The target is secondary thiamine-phosphate synthase enzyme.

Target sequence: MQTEFTLQTAGQGLYEFTRDVARWVQGDGLLTLFVRHTSCSLLIQENADPEVQTDLRNYFARLVPPTTDPSMRYLTHTYEGPDDMPAHIKAAMMPVSLSIPVQGGQMVLGTWQGIYLFEHRDAPHQRRVAAHLA

Starting binder: SDEAIARRVQGDPRFRAILREIARLAAQGLSRDQIMARVMGMIPEAAAGEKEYELDILQQVKSAIWKLKKARAERLAAAQ

Backbone model:
């Protein structure tokens, strides 16, 4: 069973779509989610305390600054804007896919777990996530 | 909409019963995991078999636990 989720992002940050996935899953199996982009990532993270998301955003923005930062002068891919190569770097550090067991029509998520797309670009984007349940 | 869904849950007397229990357990100093474990069984009953509404209630319960724990932390910090 296969589908695609489309998410609208409004800049760098985490965008939960747990409910969309929960509505789609059924039966028993292994759910694979796969983001079809090179400048965003997938995470399982806490979905109760918004400060966790704020801290994650700030941590990675500090860890991988824009190409206009002097510490990033060694990078050569700079002509797609100051956040493009940093977004690729962050995507290389984080999951492109997630595997989530499904039992009795429900994802086997812990109480505080949500499914997030982590947008690494500053501009709004439309992001596609493939889903396969088998 | 998210605002309409939140208003529906916030106005539900079955959710208000859960909220009172959350407040009672938090006053006893229980952790968020302990509070959730105690109120989790009330959520399916409050939803009366509506799967989407159960998820709506669950999200509002998570939010309520977080808000209450944050408010307590802020009060303790202000008292120092």
């Amino acid at each position: 069973m296969q589908t695609e989720f489309t998410l609208q992002t409004a800049g760098q940050g985490l965008y939960e779509f747990t409910r969309d996935v929960a509505r789609w899953v059924q039966g028993d199996g292994l759910l694979t989610l796969f983001v079809r982009h090179t400048s965003c990532s997938l995470l399982i993270q806490e979905n109760a305390d918004p400060e966790v998301q704020t801290d994650l955003r700030n941590y990675f923005a500090r860890l991988v600054p824009p190409t206009t930062d002097p510490s990033m002068r060694y990078l050569t891919h700079t002509y797609e804007g100051p956040d493009d190569m940093p977004a690729h770097i962050k995507a290389a550090m984080m999951p492109v896919s997630l595997s989530i067991p499904v039992q009795g029509g429900q994802m086997v998520l812990g109480t505080w777990q949500g499914i997030y797309l982590f947008e690494h670009r500053d501009a709004p984007h439309q992001r596609r996530v493939a889903a396969h349940l088998a | 909409s998210d605002e309409a869904i939140a208003r529906r849950v916030q106005g539900d007397p079955r959710f208000r019963a859960i909220l009172r229990e959350i407040a009672r357990l938090a006053a006893q100093g229980l952790s968020r995991d302990q509070i959730m474990a105690r109120v989790m069984g009330m959520i399916p009953e409050a939803a009366a078999g509506e799967k989407e509404y159960e998820l709506d209630i669950l999200q509002q319960v998570k939010s309520a636990i977080w808000k209450l724990k944050k408010a307590r932390a802020e009060r303790l910090a202000a008292a120092q």

All structures are computed, and every effect on binding is a prediction drawn from the modelled interface, not a measurement.

## Step 1: D33V+I65N

Predicted affinity falls sharply with D33V+I65N, so the starting design remains the reference, the best so far. There, binder D33 hydrogen-bonds to target W112 and binder I65 rests against it. The variant cannot be placed reliably, perhaps because both contacts with this tryptophan are disturbed.

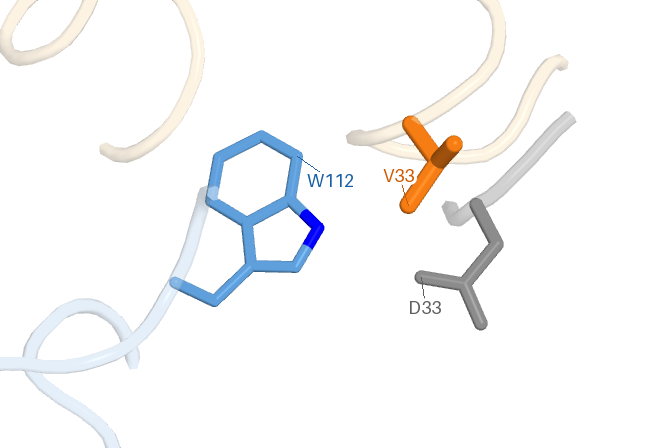
D33V beside target W112, with the old side chain gray, the new one orange and the target blue. Only one of the repeated predictions is pictured each time, with dashes for its possible hydrogen bonds; the text goes by what most predictions agree on, which may be fewer bonds.

## Step 2: L55F+W66I

L55F+W66I outperforms the reference in silico and replaces it. On binder helix 4, the larger F55 covers target T18 as well as R19. Binder I66 still meets target A48 and D49, but gives up the tryptophan's P50 contact and D49 hydrogen bond. New salt bridges join binder D2 and K70 to target R19 and D49, respectively. Either mutation could be responsible.

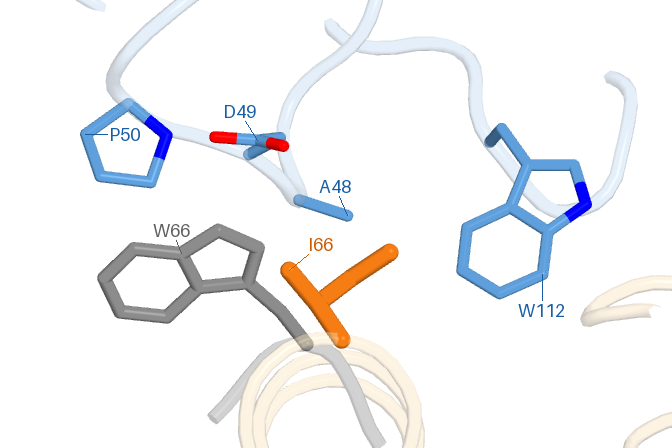
W66I with target A48, D49, P50 and W112.

## Step 3: D2E+I65V

D2E+I65V underperforms badly in silico. In the reference, D2 on binder helix 1 pairs with target R19 and R23, while binder I65 touches target W112. Both mutations are conservative, and without a dependable model of the complex, the size of the loss is unexplained.

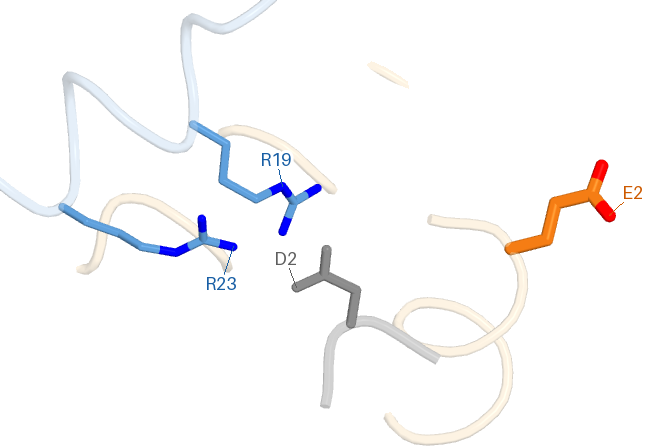
D2E near target R19 and R23, with the variant laid onto the reference pose.

## Step 4: D2E+K62D+K70H

With D2E+K62D+K70H, predicted affinity falls steeply, and no trustworthy pose emerges. Binder K62 normally hydrogen-bonds to target N47 and the T111 backbone, which a short, acidic aspartate probably cannot reach. The other mutations alter salt-bridging residues, so the cause stays open.

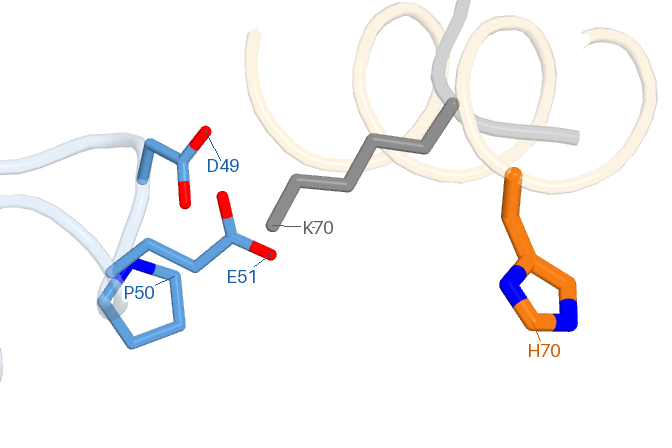
K70H near target D49, P50 and E51, with the variant superimposed on the reference pose.

## Step 5: K70H+A73R

Predicted affinity rises sharply with K70H+A73R, and both mutations carry forward. Binder K70's salt bridges to target D49 and E51 give way to a histidine that hydrogen-bonds to D49 and lies against E51. One helical turn along, binder R73 forms a salt bridge to target E51, where alanine had no lasting contact. Sharing this acidic patch between two side chains may explain the gain.

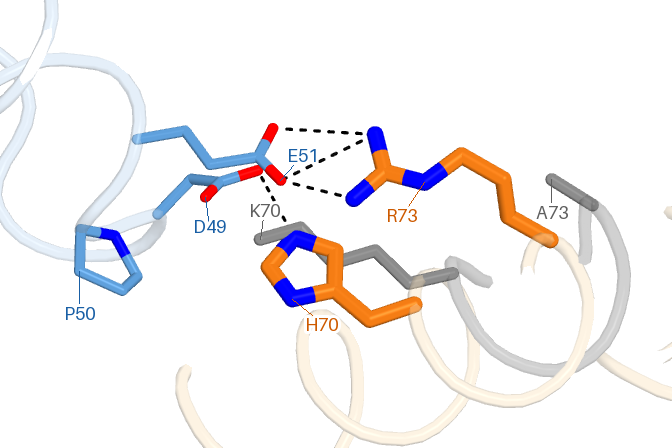
K70H+A73R facing target D49, P50 and E51.

## Step 6: I66R+H70K

I66R+H70K heavily underperforms the new reference in silico, leaving the binding mode uncertain. It replaces both the binder's compact contact with target A48 and D49 and the histidine bonded to D49. Extra positive charge alone does not seem to satisfy this acidic patch.

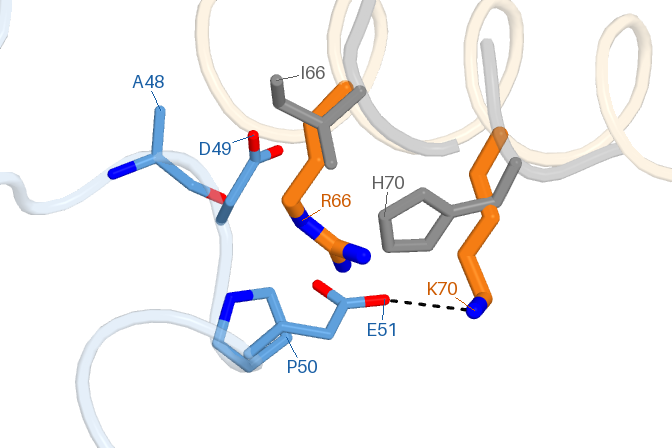
I66R+H70K beside target A48, D49, P50 and E51.

## Step 7: E52D+D56A+I66W

E52D+D56A+I66W brings a large fall in predicted affinity. In the reference, binder E52 and D56 form salt bridges with target R23 and R19, respectively. Shortening one acid and removing the other may loosen that end while position 66 regains bulk, but there is no reliable pose to check.

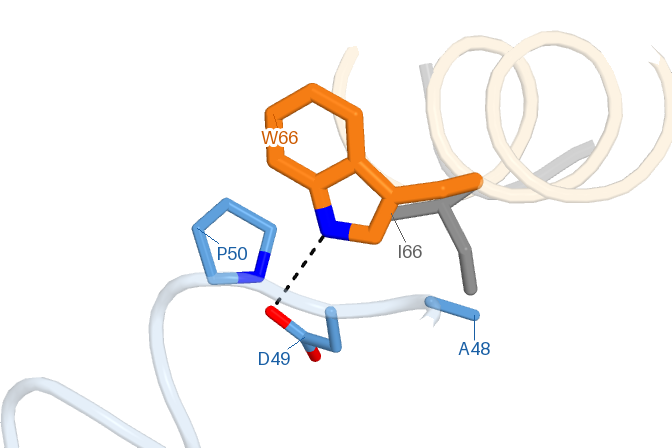
I66W next to target A48, D49 and P50.

## Step 8: D2Y+I66Y+H70Y

In silico, D2Y+I66Y+H70Y underperforms by a wide margin and finds no convincing placement. The binder loses an acid facing target R19 and R23, and two large rings may crowd the target's A48 to E51 stretch.

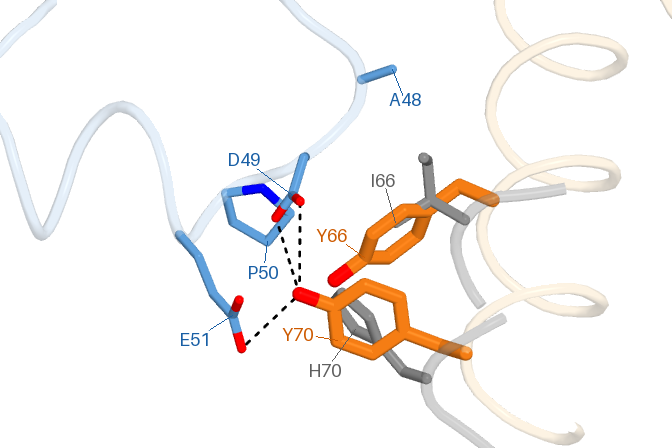
I66Y+H70Y with target A48, D49, P50 and E51.

## Step 9: D56S+H70K

Predicted affinity falls far below the reference with D56S+H70K. Neutral binder S56 only grazes target R19, losing the salt bridge. Binder K70 lacks the histidine's bond to target D49 and hardly reaches E51, which also loses its bridge from binder R73. Both ends of the interface appear to suffer.

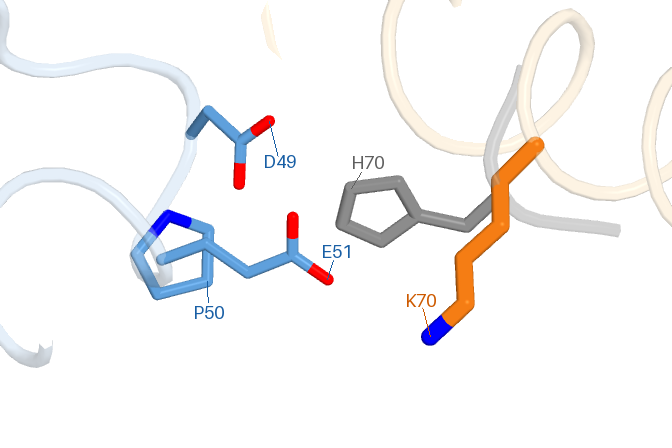
H70K near target D49, P50 and E51.

## Step 10: I66Y+H70K+R73A

I66Y+H70K+R73A underperforms in silico. Binder Y66 leaves target A48 for P50 and a hydrogen bond to E51, and binder K70 takes over the salt bridge to target E51 that the removed arginine supplied. These contacts apparently do not make up for the old arrangement.

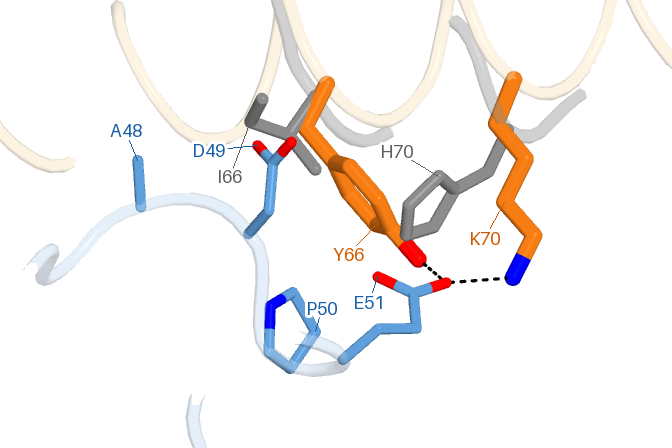
I66Y+H70K alongside target A48, D49, P50 and E51.

## Step 11: R32M+D56Q+R73K

After R32M+D56Q+R73K, predicted affinity falls steeply. On binder helix 3, M32 loses the arginine's salt bridge to target E46 and its contact with W112. Binder Q56 merely brushes target R19, although binder K73 keeps the bridge to target E51. The lost charge pairs are a plausible cause.

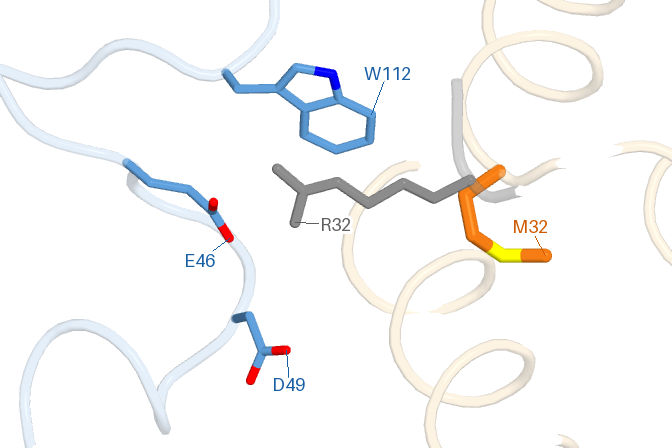
R32M with target E46, D49 and W112.

## Step 12: D2E+E52V+F55Y

Predicted affinity rises with D2E+E52V+F55Y, which becomes the reference. Binder Y55 keeps the ring's contacts with target T18 and R19 and adds a hydrogen bond to E16. Binder V52 still touches target R23, without a salt bridge. Binder E2 lets go of target R19 and R23, while binder I5 and K51, respectively, settle against them. Packing and the new hydroxyl may together outweigh the lost charge pairs.

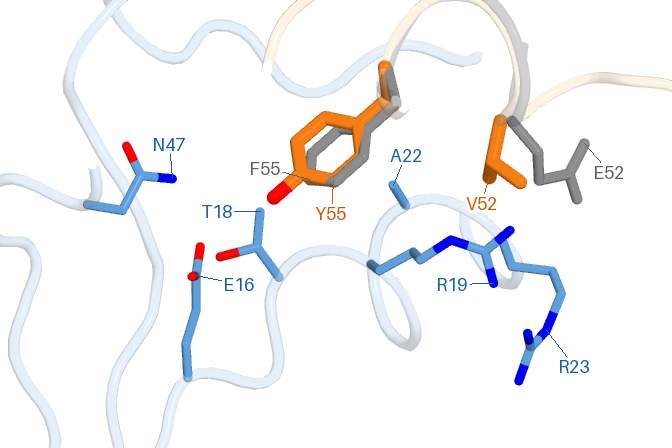
F55Y+E52V among target E16, T18, R19, A22, R23 and N47.

## Step 13: Y55F+D56E+H70K

Y55F+D56E+H70K strongly underperforms in silico. Lacking a hydroxyl, binder F55 cannot hydrogen-bond to target E16, though binder E56 still pairs with target R19. Binder K70 bridges target D49 and E51, but binder R73 loses its own bridge, as in step 9. The two bases may compete for one acid.

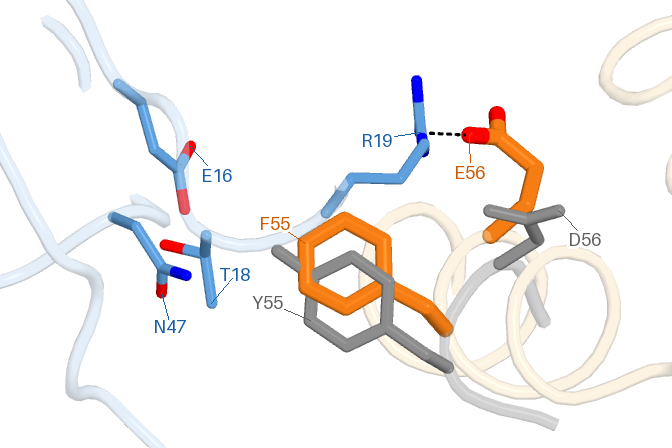
Y55F+D56E with target E16, T18, R19 and N47.

## Step 14: A17E+I66W

With A17E+I66W, predicted affinity falls. Position 17, on binder helix 2, makes no lasting target contact before or after. Binder W66 trades target A48 for P50 and a hydrogen bond to E51, while binder H70 loses hold of target D49 and E51. The bulky ring may be displacing its neighbour.

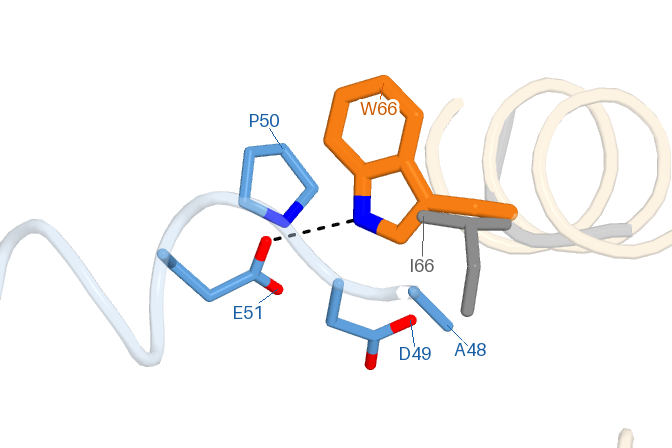
I66W beside target A48, D49, P50 and E51.

## Step 15: Q59N+I66H+H70N

Q59N+I66H+H70N underperforms severely in silico. The shorter binder N59 loses the hydrogen bond to target N47, and binder H66 shifts from target A48 toward P50. Binder N70 disengages and R73 loses its salt bridge, suggesting a looser fit along this part of helix 4.

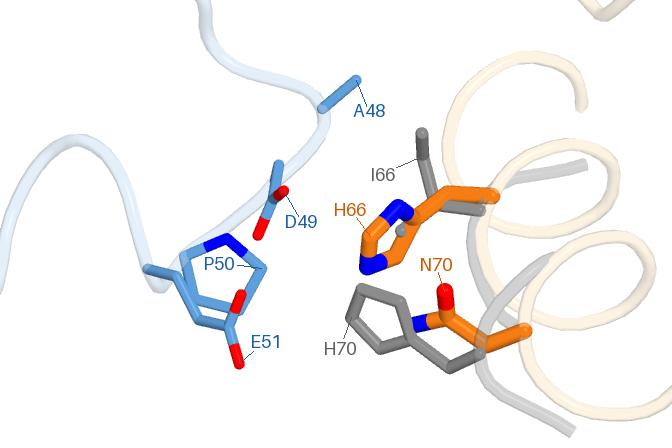
I66H+H70N near target A48, D49, P50 and E51.

## Step 16: K51S+V52E+Q59T

A large fall in predicted affinity follows K51S+V52E+Q59T. In the loop before binder helix 4, K51 hydrogen-bonds to the backbone of target A22, R23 and V25; serine makes none of these bonds. Binder T59 likewise loses target N47. Binder E52 forms salt bridges to target R19 and R23, apparently too little compensation.

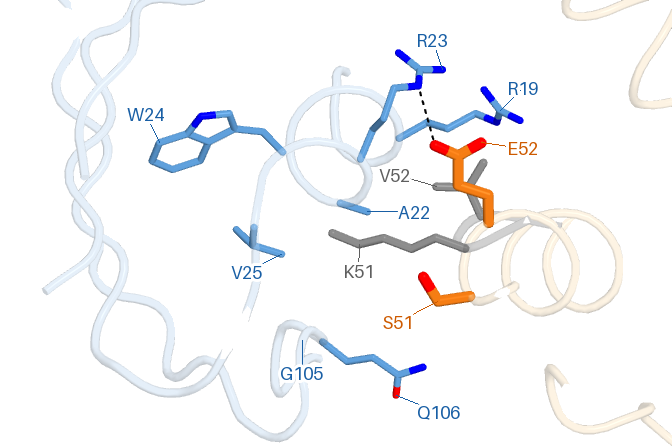
K51S+V52E with target residues including R19, A22, R23 and V25.

## Step 17: D33V+H70N

Predicted affinity falls sharply for D33V+H70N. Binder V33 has no polar side-chain group to hydrogen-bond with target W112, and binder N70 only skims target D49. Either loss, or both, could account for the result.

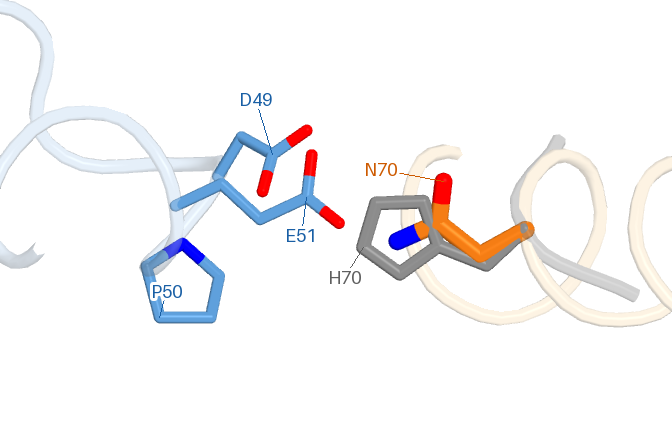
H70N facing target D49, P50 and E51.

## What the predictions favor

The best design is the step 12 variant, which far outperforms the start in silico and carries D2E+E52V+L55Y+W66I+K70H+A73R.

Final binder: SEEAIARRVQGDPRFRAILREIARLAAQGLSRDQIMARVMGMIPEAAAGEKVYEYDILQQVKSAIIKLKHARRERLAAAQ

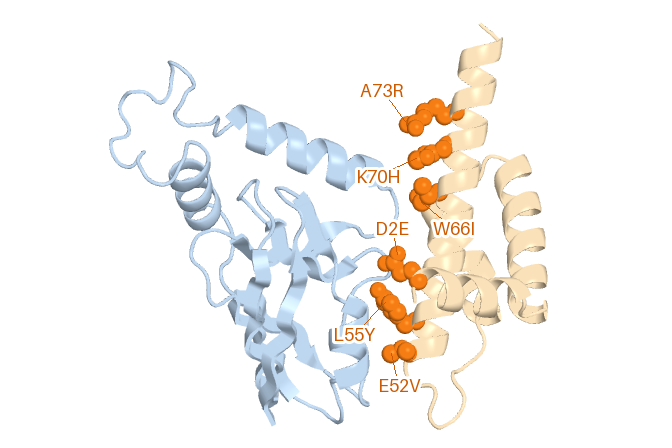
The final complex, with the target pale blue, the binder pale orange and side chains that differ from the start as orange spheres.

Every step combines mutations, so preferences at single positions are inferences. Along target A48 to E51, the predictions favor a compact hydrophobic residue at binder position 66, a hydrogen-bonding histidine at 70 and a long basic side chain at 73. Around target E46, N47, T111 and W112, they favor keeping the binder's original residues: basic R32, acidic D33, nonpolar M36, and the long hydrogen-bonding Q59 and K62.

Near target R19 and R23, the preferred binder mixes charge with packing. D56 supplies the salt bridge, I5 and V52 lie against the arginines, Y55 offers a ring and a hydrogen bond to target E16, and K51 reaches the target backbone.

The changes to avoid are those seen only in variants with lower predicted affinity: replacing binder I66 with a ring or arginine, swapping out H70 once R73 is present, altering D56 or I65, removing the charge at 32 or 33, and shortening the side chains at 51, 59 or 62.